# Point mutants of a nanobody against inorganic diphosphatase

Target, inorganic diphosphatase: MKNEIFPVVIETPKGSTEKYDFDKKAGYYKLSKILPAGMIFPYDFGFIPRTKGQDGDPLDMIVISEFKSFPGCMMDCRLLGAIKAEQGRSGDKLIRNDRYLSIPVYSRNFRKLNAIEEISKSMITELEDFFINYNKAEGKIFKILGTLDRNSAIKQIKFK

Starting nanobody (VHH, 120 residues): EVQLVESGGGLVQAGGSLRLSCAASGFTFSNYFMDWYRQAPGKQRVVVASILNIFFAIYSNSVKGRFTISRDNAKNTVYLQMNSLKPEDTAVYYCAAEHYNRSASGPDYWGQGTQVTVSS

This is the structural model for those sequences.
């Protein structure tokens, strides 16, 4: 077994102009918001089950691949690292809310990518800009603190 | 009707081994984390191991290296291999299931438990 492989449950697929959240009481995915015009999720966005971040929600994961998924899709992913960030409303204390990055174990195009440091700087900047602007549209600050390598990111992931 | 039925508990000397099984029915087994919890006399019920698939199994620090969780989706069964048992492992062991989607409150289903007693 590989400790660097994590299950990821996708809530919002690559290319979506809308965001979905699972409604456990109702047992189905529910439309939670529409993104501002011209904005789309650049990659599959989901969470690592059995984790809890400082905001009380499971840790968020971005899955980089040559395909897109669907809400509720579970996939096994290799961890690359994380974008360190804090998030909160203007005037409030910001809370750590990192974005973990991974590749599906079955990805062919990205099979040789092993670390966040191997991702182009322009791609990392585009991801950072997406979340900054996405949060700004909601009246929130998303403050970039840097990146974590794979080993540091693994140490930071705690299961409930 | 959902059922989780544990078996394999019993009395064992310290240093020995036991293998617990939990047979599941009434839900789509592969969509669930399967958990083993334990509750020692006078203590709270705590998780000791969880598994979704061969890539993802989680252990408490107290059992890492000694216990191994596994599952067989064809048989709808989860197992706990317990090696190098210690008297502090004495507890009622419970099988539990939780859907892999976000959870607000912990396991959706529980078994009735099986007693494990480790003698000195």
């Amino acid at each position: 077994m590989k400790n660097e492989i994590f299950p990821v449950v996708i809530e919002t697929p690559k290319g979506s102009t809308e965001k979905y959240d699972f409604d456990k009481k109702a047992g189905y995915y529910k439309l939670s918001k529409i993104l501002p015009a011209g904005m789309i999720f650049p990659y599959d966005f989901g969470f690592i089950p059995r984790t809890k971040g400082q905001d009380g929600d499971p840790l968020d994961m971005i899955v980089i691949s040559e395909f897109k998924s669907f809400p509720g899709c579970m996939m096994d992913c290799r961890l690359l690292g994380a974008i360190k960030a804090e998030q909160g409303r203007s005037g409030d204390k910001l809370i750590r809310n990192d974005r973990y990055l991974s590749i599906p174990v079955y990805s062919r195009n990205f099979r040789k990518l092993n670390a966040i440091e191997e991702i182009s700087k322009s791609m990392i900047t585009e991801l950072e800009d997406f979340f900054i602007n996405y949060n700004k549209a909601e009246g929130k600050i998303f403050k970039i603190l840097g990146t974590l390598d794979r080993n540091s990111a693994i140490k930071q992931i705690k299961f409930k | 009707e959902v059922q989780l039925v544990e078996s394999g508990g019993g009395l064992v000397q310290a240093g020995g081994s036991l293998r617990l099984s939990c047979a599941a029915s009434g839900f789509t087994f592969s969509n669930y984390f399967m958990d083993w919890y334990r509750q020692a006399p006078g203590k709270q019920r705590v998780v000791v191991a969880s598994i979704l698939n061969i890539f993802f199994a989680i252990y408490s620090n107290s059992v890492k290296g000694r216990f191994t969780i596994s599952r067989d989706n064809a048989k709808n069964t989860v197992y706990l291999q317990m090696n190098s048992l210690k008297p502090e492992d004495t507890a009622v062991y419970y099988c539990a299931a939780e859907h892999y989607n976000r959870s607000a409150s912990g396991p959706d289903y529980w078994g009735q438990g099986t007693q494990v007693t480790v003698s000195s």

The site lay across several strands of the target and their neighbouring loops. Target Ile5, Pro7, Val9, Phe22 and Met74 offered largely nonpolar surface, while target Arg50 and Asp76 supplied charge. The binder's CDR1 sat against target Pro49 and Arg50, its CDR2 reached from target Asp76 to Phe159, and its CDR3 covered the region around target Val9, Phe22 and Tyr29. Residues are numbered sequentially along each chain, not by an antibody scheme.

Every structure and every effect on binding described here was computed rather than measured. Each mutant was made from, and compared with, the current lead, which at first was the starting nanobody.

## Asp35Glu

Binder Asp35, in CDR1, formed a salt bridge with target Arg50. Lengthening it to glutamate had a neutral predicted effect, and the mutation was not kept. Glu35 made the same salt bridge, suggesting that either acid could reach the arginine. Elsewhere, binder Tyr100 lost its hydrogen bond to the backbone of target Gly72.

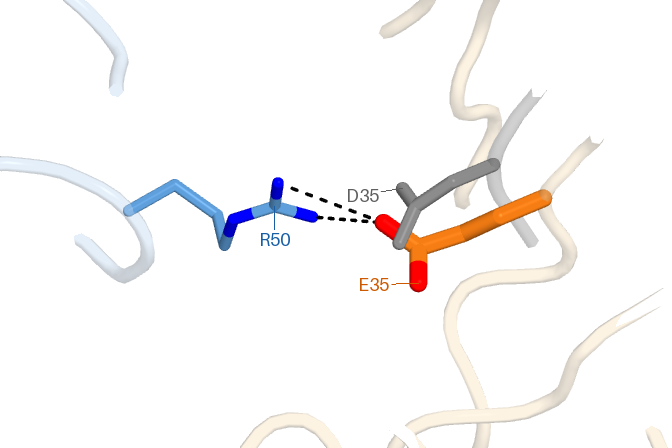
Asp35Glu beside target Arg50, with the old side chain in gray, the new one in orange and the target in blue. These views use one predicted model apiece and draw its polar contacts as dashes; some don't hold up in repeat predictions, and the text doesn't count them.

## Phe33Asn

Binder Phe33, also in CDR1, rested against target Pro49 and Arg50 and was replaced with asparagine. The predicted effect was negative. The mutant could not be placed reliably, but a small amide would probably cover less of the proline ring and arginine side chain than a phenyl ring did.

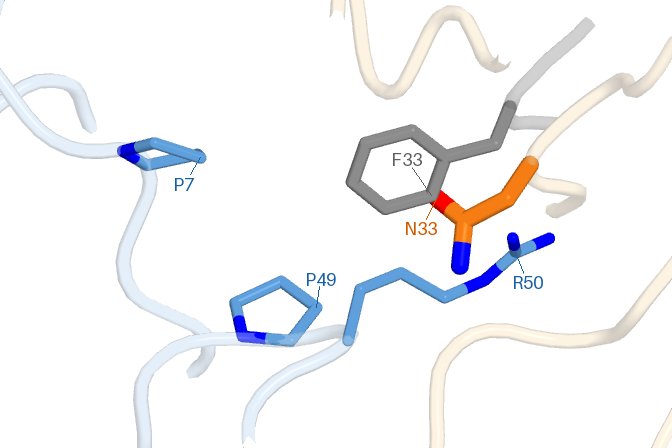
Phe33Asn with target Pro7, Pro49 and Arg50.

## Asn101Leu

In CDR3, binder Asn101 touched target Phe22 and hydrogen-bonded to target Tyr29. Leucine here had a positive predicted effect, and the mutant became the current lead. Leu101 packed against target Val9, Phe22 and Tyr29. Covering this hydrophobic patch apparently outweighed the loss of both the hydrogen bond and a salt bridge between binder Arg102 and target Asp60.

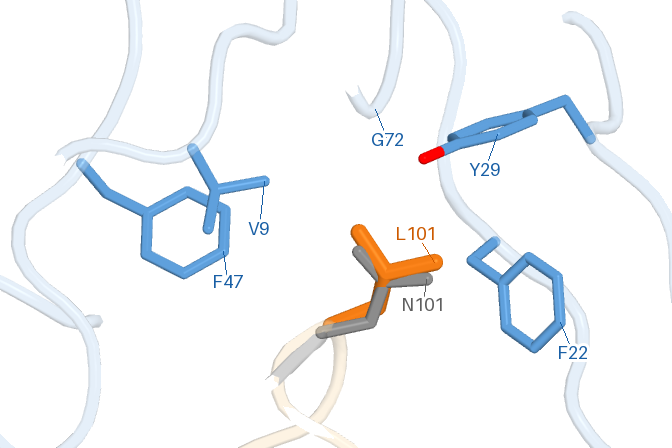
Asn101Leu among target Val9, Phe22, Tyr29, Phe47 and Gly72.

## Phe33Trp

Tryptophan enlarged the ring that binder Phe33 laid against target Pro49 and Arg50. The predicted effect was strongly negative. No dependable binding geometry emerged, so crowding by the larger indole was only a possible explanation. Aromatic character alone did not seem to be enough.

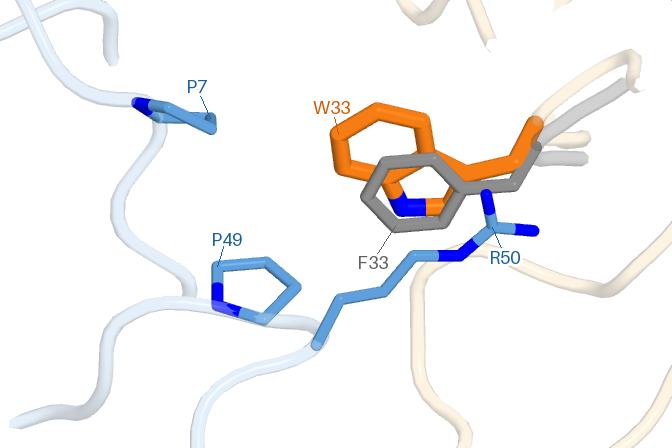
Phe33Trp near target Pro7, Pro49 and Arg50.

## Arg102Lys

In the current lead, binder Arg102 of CDR3 leaned on target Phe22. Exchanging it for lysine left predicted binding essentially unchanged, and arginine stayed. Lys102 only grazed Phe22, while binder Phe33, Leu52 and Phe56 gained contacts with target Met74, Arg50 and Phe6, respectively. These shifts may have been minor or may have cancelled out.

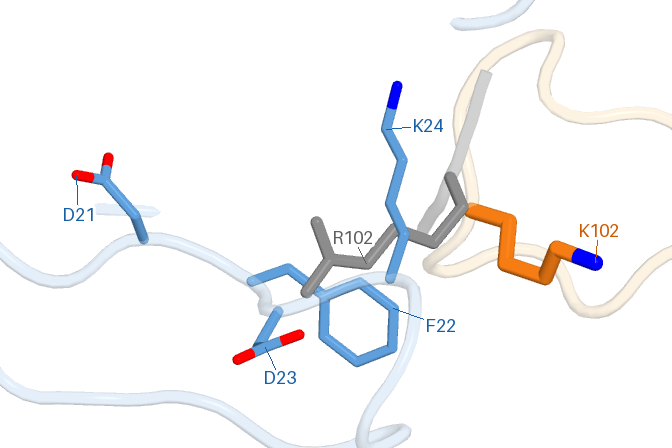
Arg102Lys alongside target Asp21, Phe22, Asp23 and Lys24.

## Leu101Pro

Proline replaced binder Leu101, which lay against target Val9, Phe22 and Tyr29. This had a large negative effect on predicted binding. The mutant's position on the target was uncertain. Proline has less reach than leucine and restricts the backbone, so it may have both uncovered the patch and distorted CDR3.

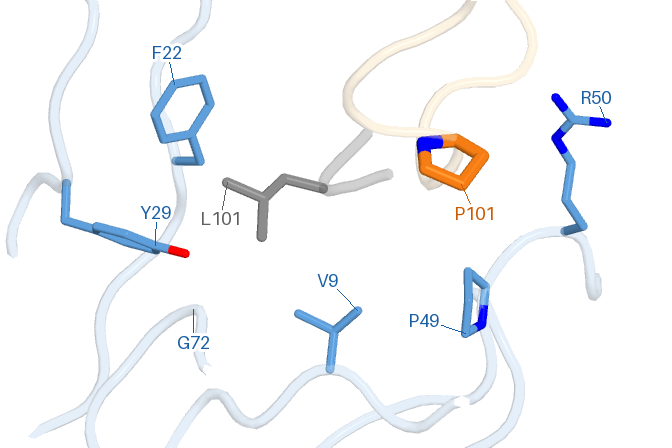
Leu101Pro laid onto the earlier design's pose, with target Val9, Phe22 and Tyr29 among the residues drawn.

## Tyr100Asn

Binder Tyr100, in CDR3, packed against target Val9 and Met74 and hydrogen-bonded to the backbone of target Gly72. With asparagine in its place, the predicted effect was negative. New contacts could not be assigned, but asparagine was probably too short and polar to cover that surface and still reach the backbone.

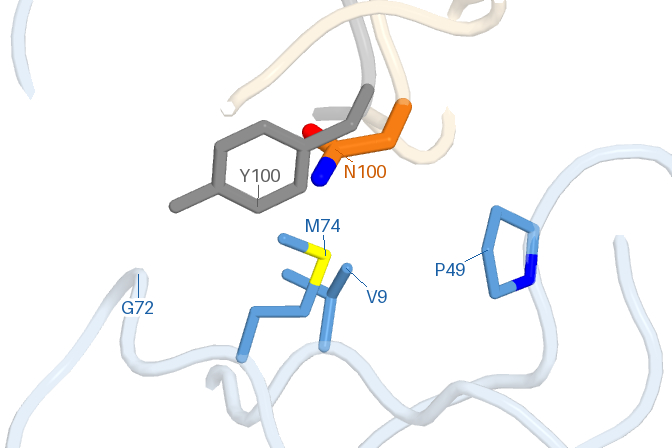
Tyr100Asn with target Val9, Pro49, Gly72 and Met74.

## Leu52Ala

Binder Leu52 of CDR2, then in contact with target Met74, was trimmed to alanine. The prediction came out negative. Although the modelled complex was too uncertain to interpret, a lone methyl group would plausibly leave a gap over this nonpolar part of the target.

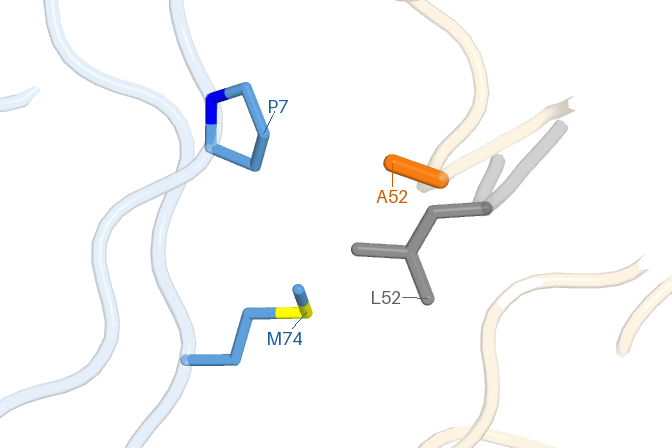
Leu52Ala beside target Pro7 and Met74.

## Phe33Leu

This mutation put an aliphatic side chain where binder Phe33 met target Pro49 and Arg50. Its predicted effect was strongly negative, and it yielded no trustworthy pose. Hydrophobicity alone appeared insufficient, perhaps because branched leucine could not reproduce the flat face of the ring.

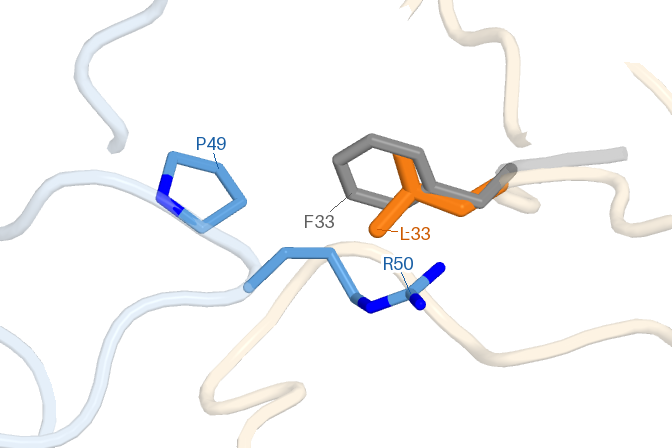
Phe33Leu next to target Pro49 and Arg50.

## Phe33Asp

Aspartate brought an acidic group to the place where binder Phe33 touched target Pro49 and Arg50. A negative predicted effect followed. No salt bridge to Arg50 could be established, since the pose was unreliable. Together, the mutants at this position suggested a need for phenylalanine's particular shape, though the contacts did not explain why the polar replacements cost less than leucine or tryptophan.

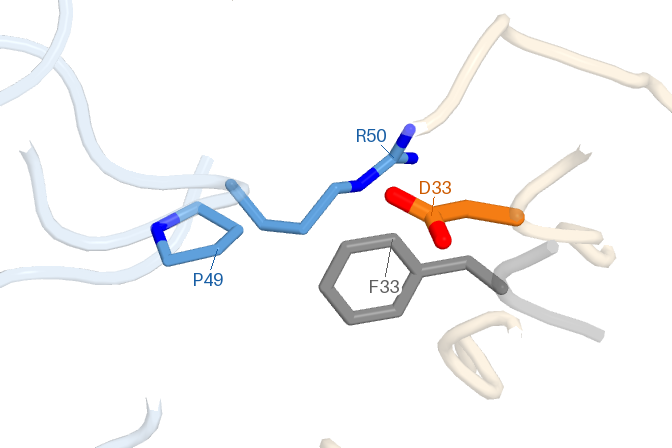
Phe33Asp with target Pro49 and Arg50.

## Tyr100Arg

Arginine was substituted for binder Tyr100, which contacted target Val9, Met74 and the Gly72 backbone. The effect on predicted binding was large and negative. The mutant's placement remained unresolved. As with asparagine, losing the aromatic ring probably mattered, and a charge over nonpolar surface may have added to the cost.

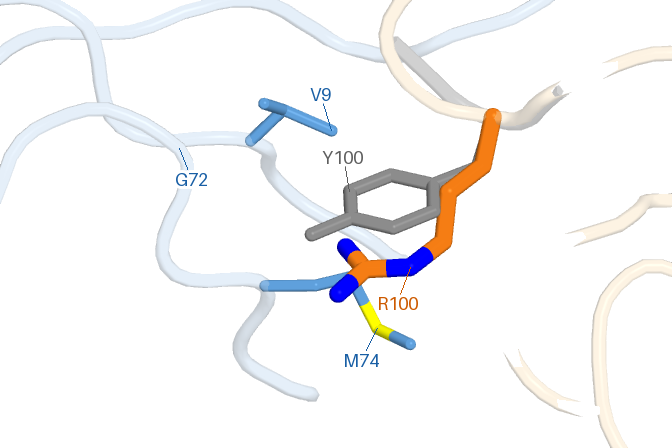
Tyr100Arg laid onto the earlier design's pose, with target Val9, Gly72 and Met74.

## Ile58Arg

Binder Ile58, in CDR2, touched target Phe159 and was changed to arginine. The predicted effect was positive, and this mutant took over as the current lead. Arg58 still lay against Phe159, so the contacts did not explain the gain. Arginine can pair its positive charge with an aromatic face, which was one possible reason.

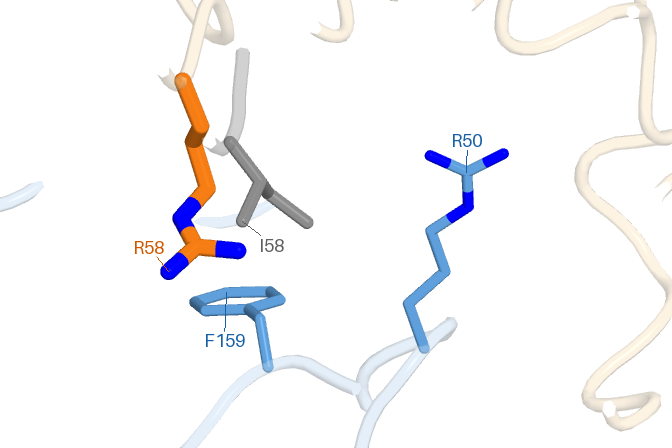
Ile58Arg near target Arg50 and Phe159.

## Arg102Asp

By this stage, binder Arg102 only brushed target Phe22, Lys24 and Gly27. Reversing its charge with aspartate was neutral in the prediction, and the mutation was not carried forward. Asp102 packed against target Lys24 and formed a salt bridge with it. Such a pair may barely repay the cost of shedding water, and the similar result with lysine suggested a tolerant position.

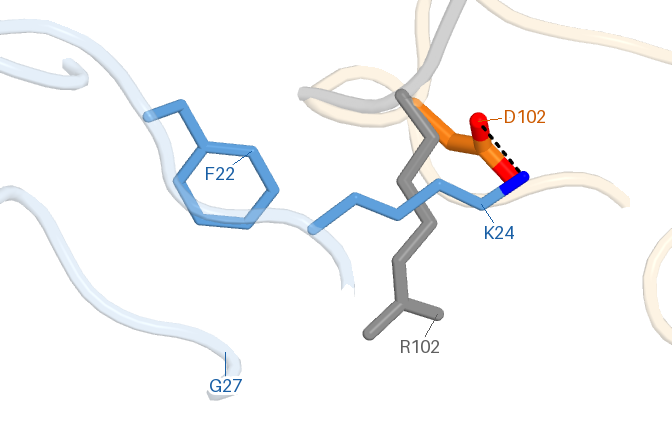
Arg102Asp beside target Phe22, Lys24 and Gly27.

## Asn53Ser

Binder Asn53 of CDR2 hydrogen-bonded to target Asp76. Shortening it to serine gave a positive predicted effect, making this mutant the current lead. Ser53 kept the hydrogen bond, while binder Leu52 gained contact with target Arg50 and binder Phe56 with target Phe6. The smaller donor may have let CDR2 settle more closely onto the target.

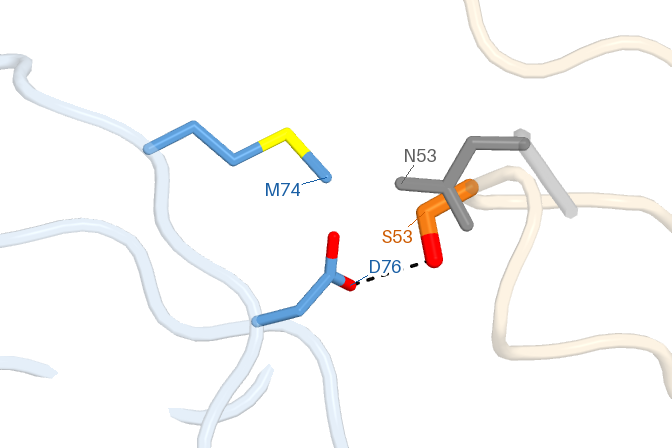
Asn53Ser with target Met74 and Asp76.

## Ser103Arg

Binder Ser103, in CDR3, made only glancing contact with target Lys24, Pro58 and Lys160. For arginine at this position, the predicted effect was negative. Arg103 nevertheless formed a salt bridge with target Glu11, packed against target Phe47 and Pro58, and hydrogen-bonded through its backbone to target Lys160. These contacts did not account for the result, although desolvating and ordering a long charged side chain may have cost more than they returned.

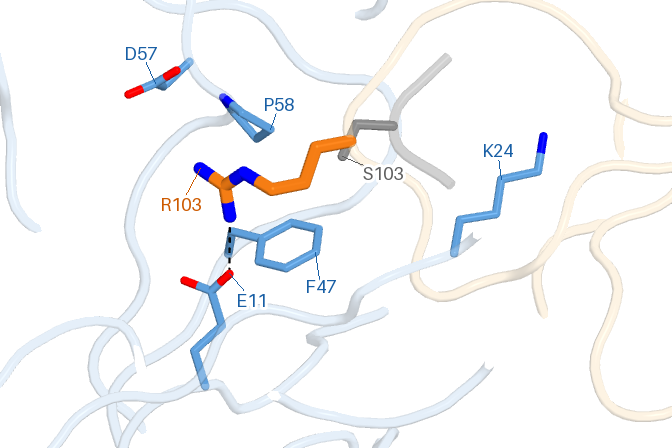
Ser103Arg among target Glu11, Lys24, Phe47, Asp57 and Pro58.

## Phe55Val

Valine replaced binder Phe55, a CDR2 residue that spanned target Ile5, Asp76 and Val105. The mutation had a negative predicted effect. Val55 reached only Asp76, so the lost hydrophobic packing was the likely cause. A new hydrogen bond from binder Ser103 to the backbone of target Arg50 apparently did not compensate.

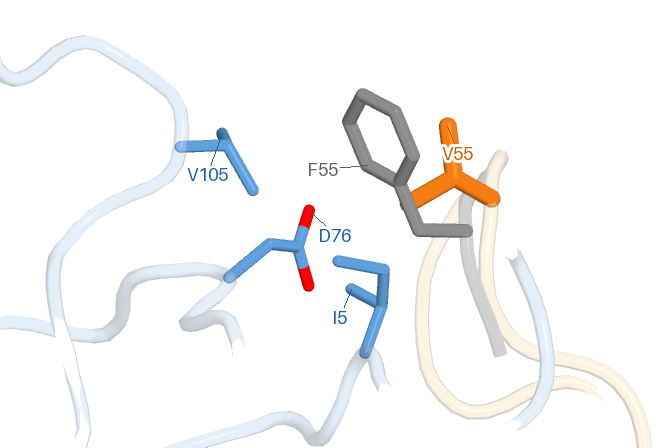
Phe55Val beside target Ile5, Asp76 and Val105.

## Ala57Leu

Binder Ala57, in CDR2, sat against target Met1 and was enlarged to leucine. The predicted effect proved strongly negative. Leu57 still touched Met1, but binder Leu52, Phe55 and Phe56 lost their respective contacts with target Arg50, Val105 and Phe6. The extra bulk seemed to have shifted the surrounding loop.

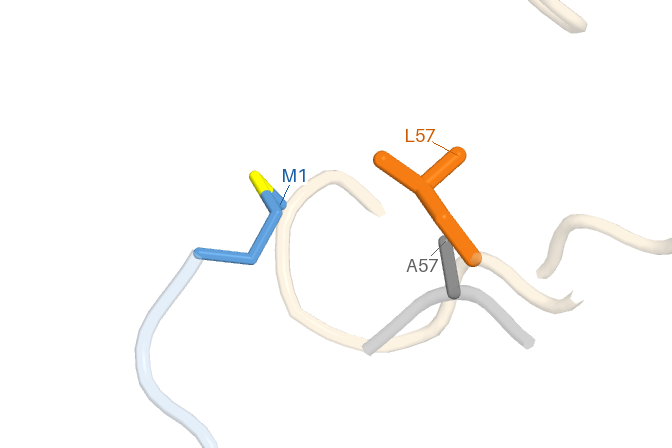
Ala57Leu next to target Met1.

## Leu52Phe

In the current lead, binder Leu52 lay against target Pro7 and Arg50. Phenylalanine there produced a large negative predicted effect. Phe52 contacted target Met74 instead, and binder Phe33 picked up the contact with Pro7. Since alanine had also been unfavorable, the space probably suited a nonpolar side chain of intermediate size.

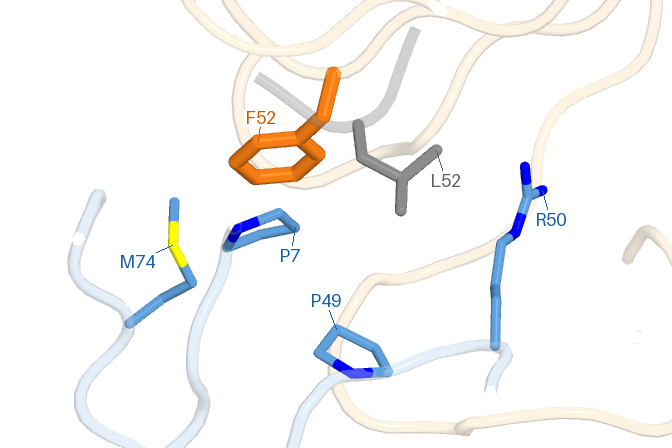
Leu52Phe with target Pro7, Pro49, Arg50 and Met74.

## The design with Asn53Ser, Ile58Arg and Asn101Leu

The best design of the series carried Asn53Ser, Ile58Arg and Asn101Leu. Relative to the starting nanobody, their combined predicted effect was strongly positive, and the interface was modelled with confidence.

Final sequence: EVQLVESGGGLVQAGGSLRLSCAASGFTFSNYFMDWYRQAPGKQRVVVASILSIFFARYSNSVKGRFTISRDNAKNTVYLQMNSLKPEDTAVYYCAAEHYLRSASGPDYWGQGTQVTVSS

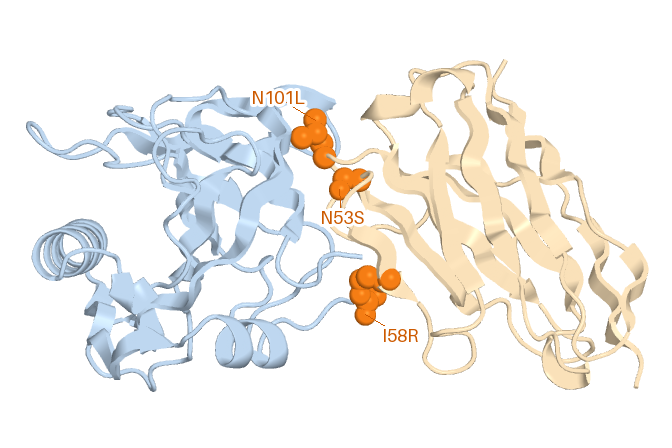
The whole final complex, with the target in pale blue, the binder in pale orange and the side chains changed by Asn53Ser, Ile58Arg and Asn101Leu as orange spheres.

## What this target wants from a binder

The predictions favored a binder that surrounded target Arg50 with both polar partners and close packing. Binder Asp35 and Glu98 supplied salt bridges and Ser50 a hydrogen bond, though of these only position 35 was varied, and it accepted either acid. Binder position 33 preferred phenylalanine to every alternative tried, and position 52 preferred leucine to both a smaller and a larger side chain.

Over the target's strands, the predictions favored well-fitted hydrophobic groups: binder Phe55 at target Ile5 and Val105, binder Tyr100 at target Val9 and Met74 with its hydrogen bond to the Gly72 backbone, and binder Leu101 at target Phe22 and Tyr29. A small donor, serine, at binder position 53 suited target Asp76, and arginine at position 58 suited target Phe159.

The changes to avoid, by these predictions, were removing the binder's aromatic rings at 33, 55 or 100, adding bulk at 33, 52 or 57, and placing proline at 101. Binder position 102 tolerated either charge, but new salt bridges from 102 or 103 brought no gain in predicted binding.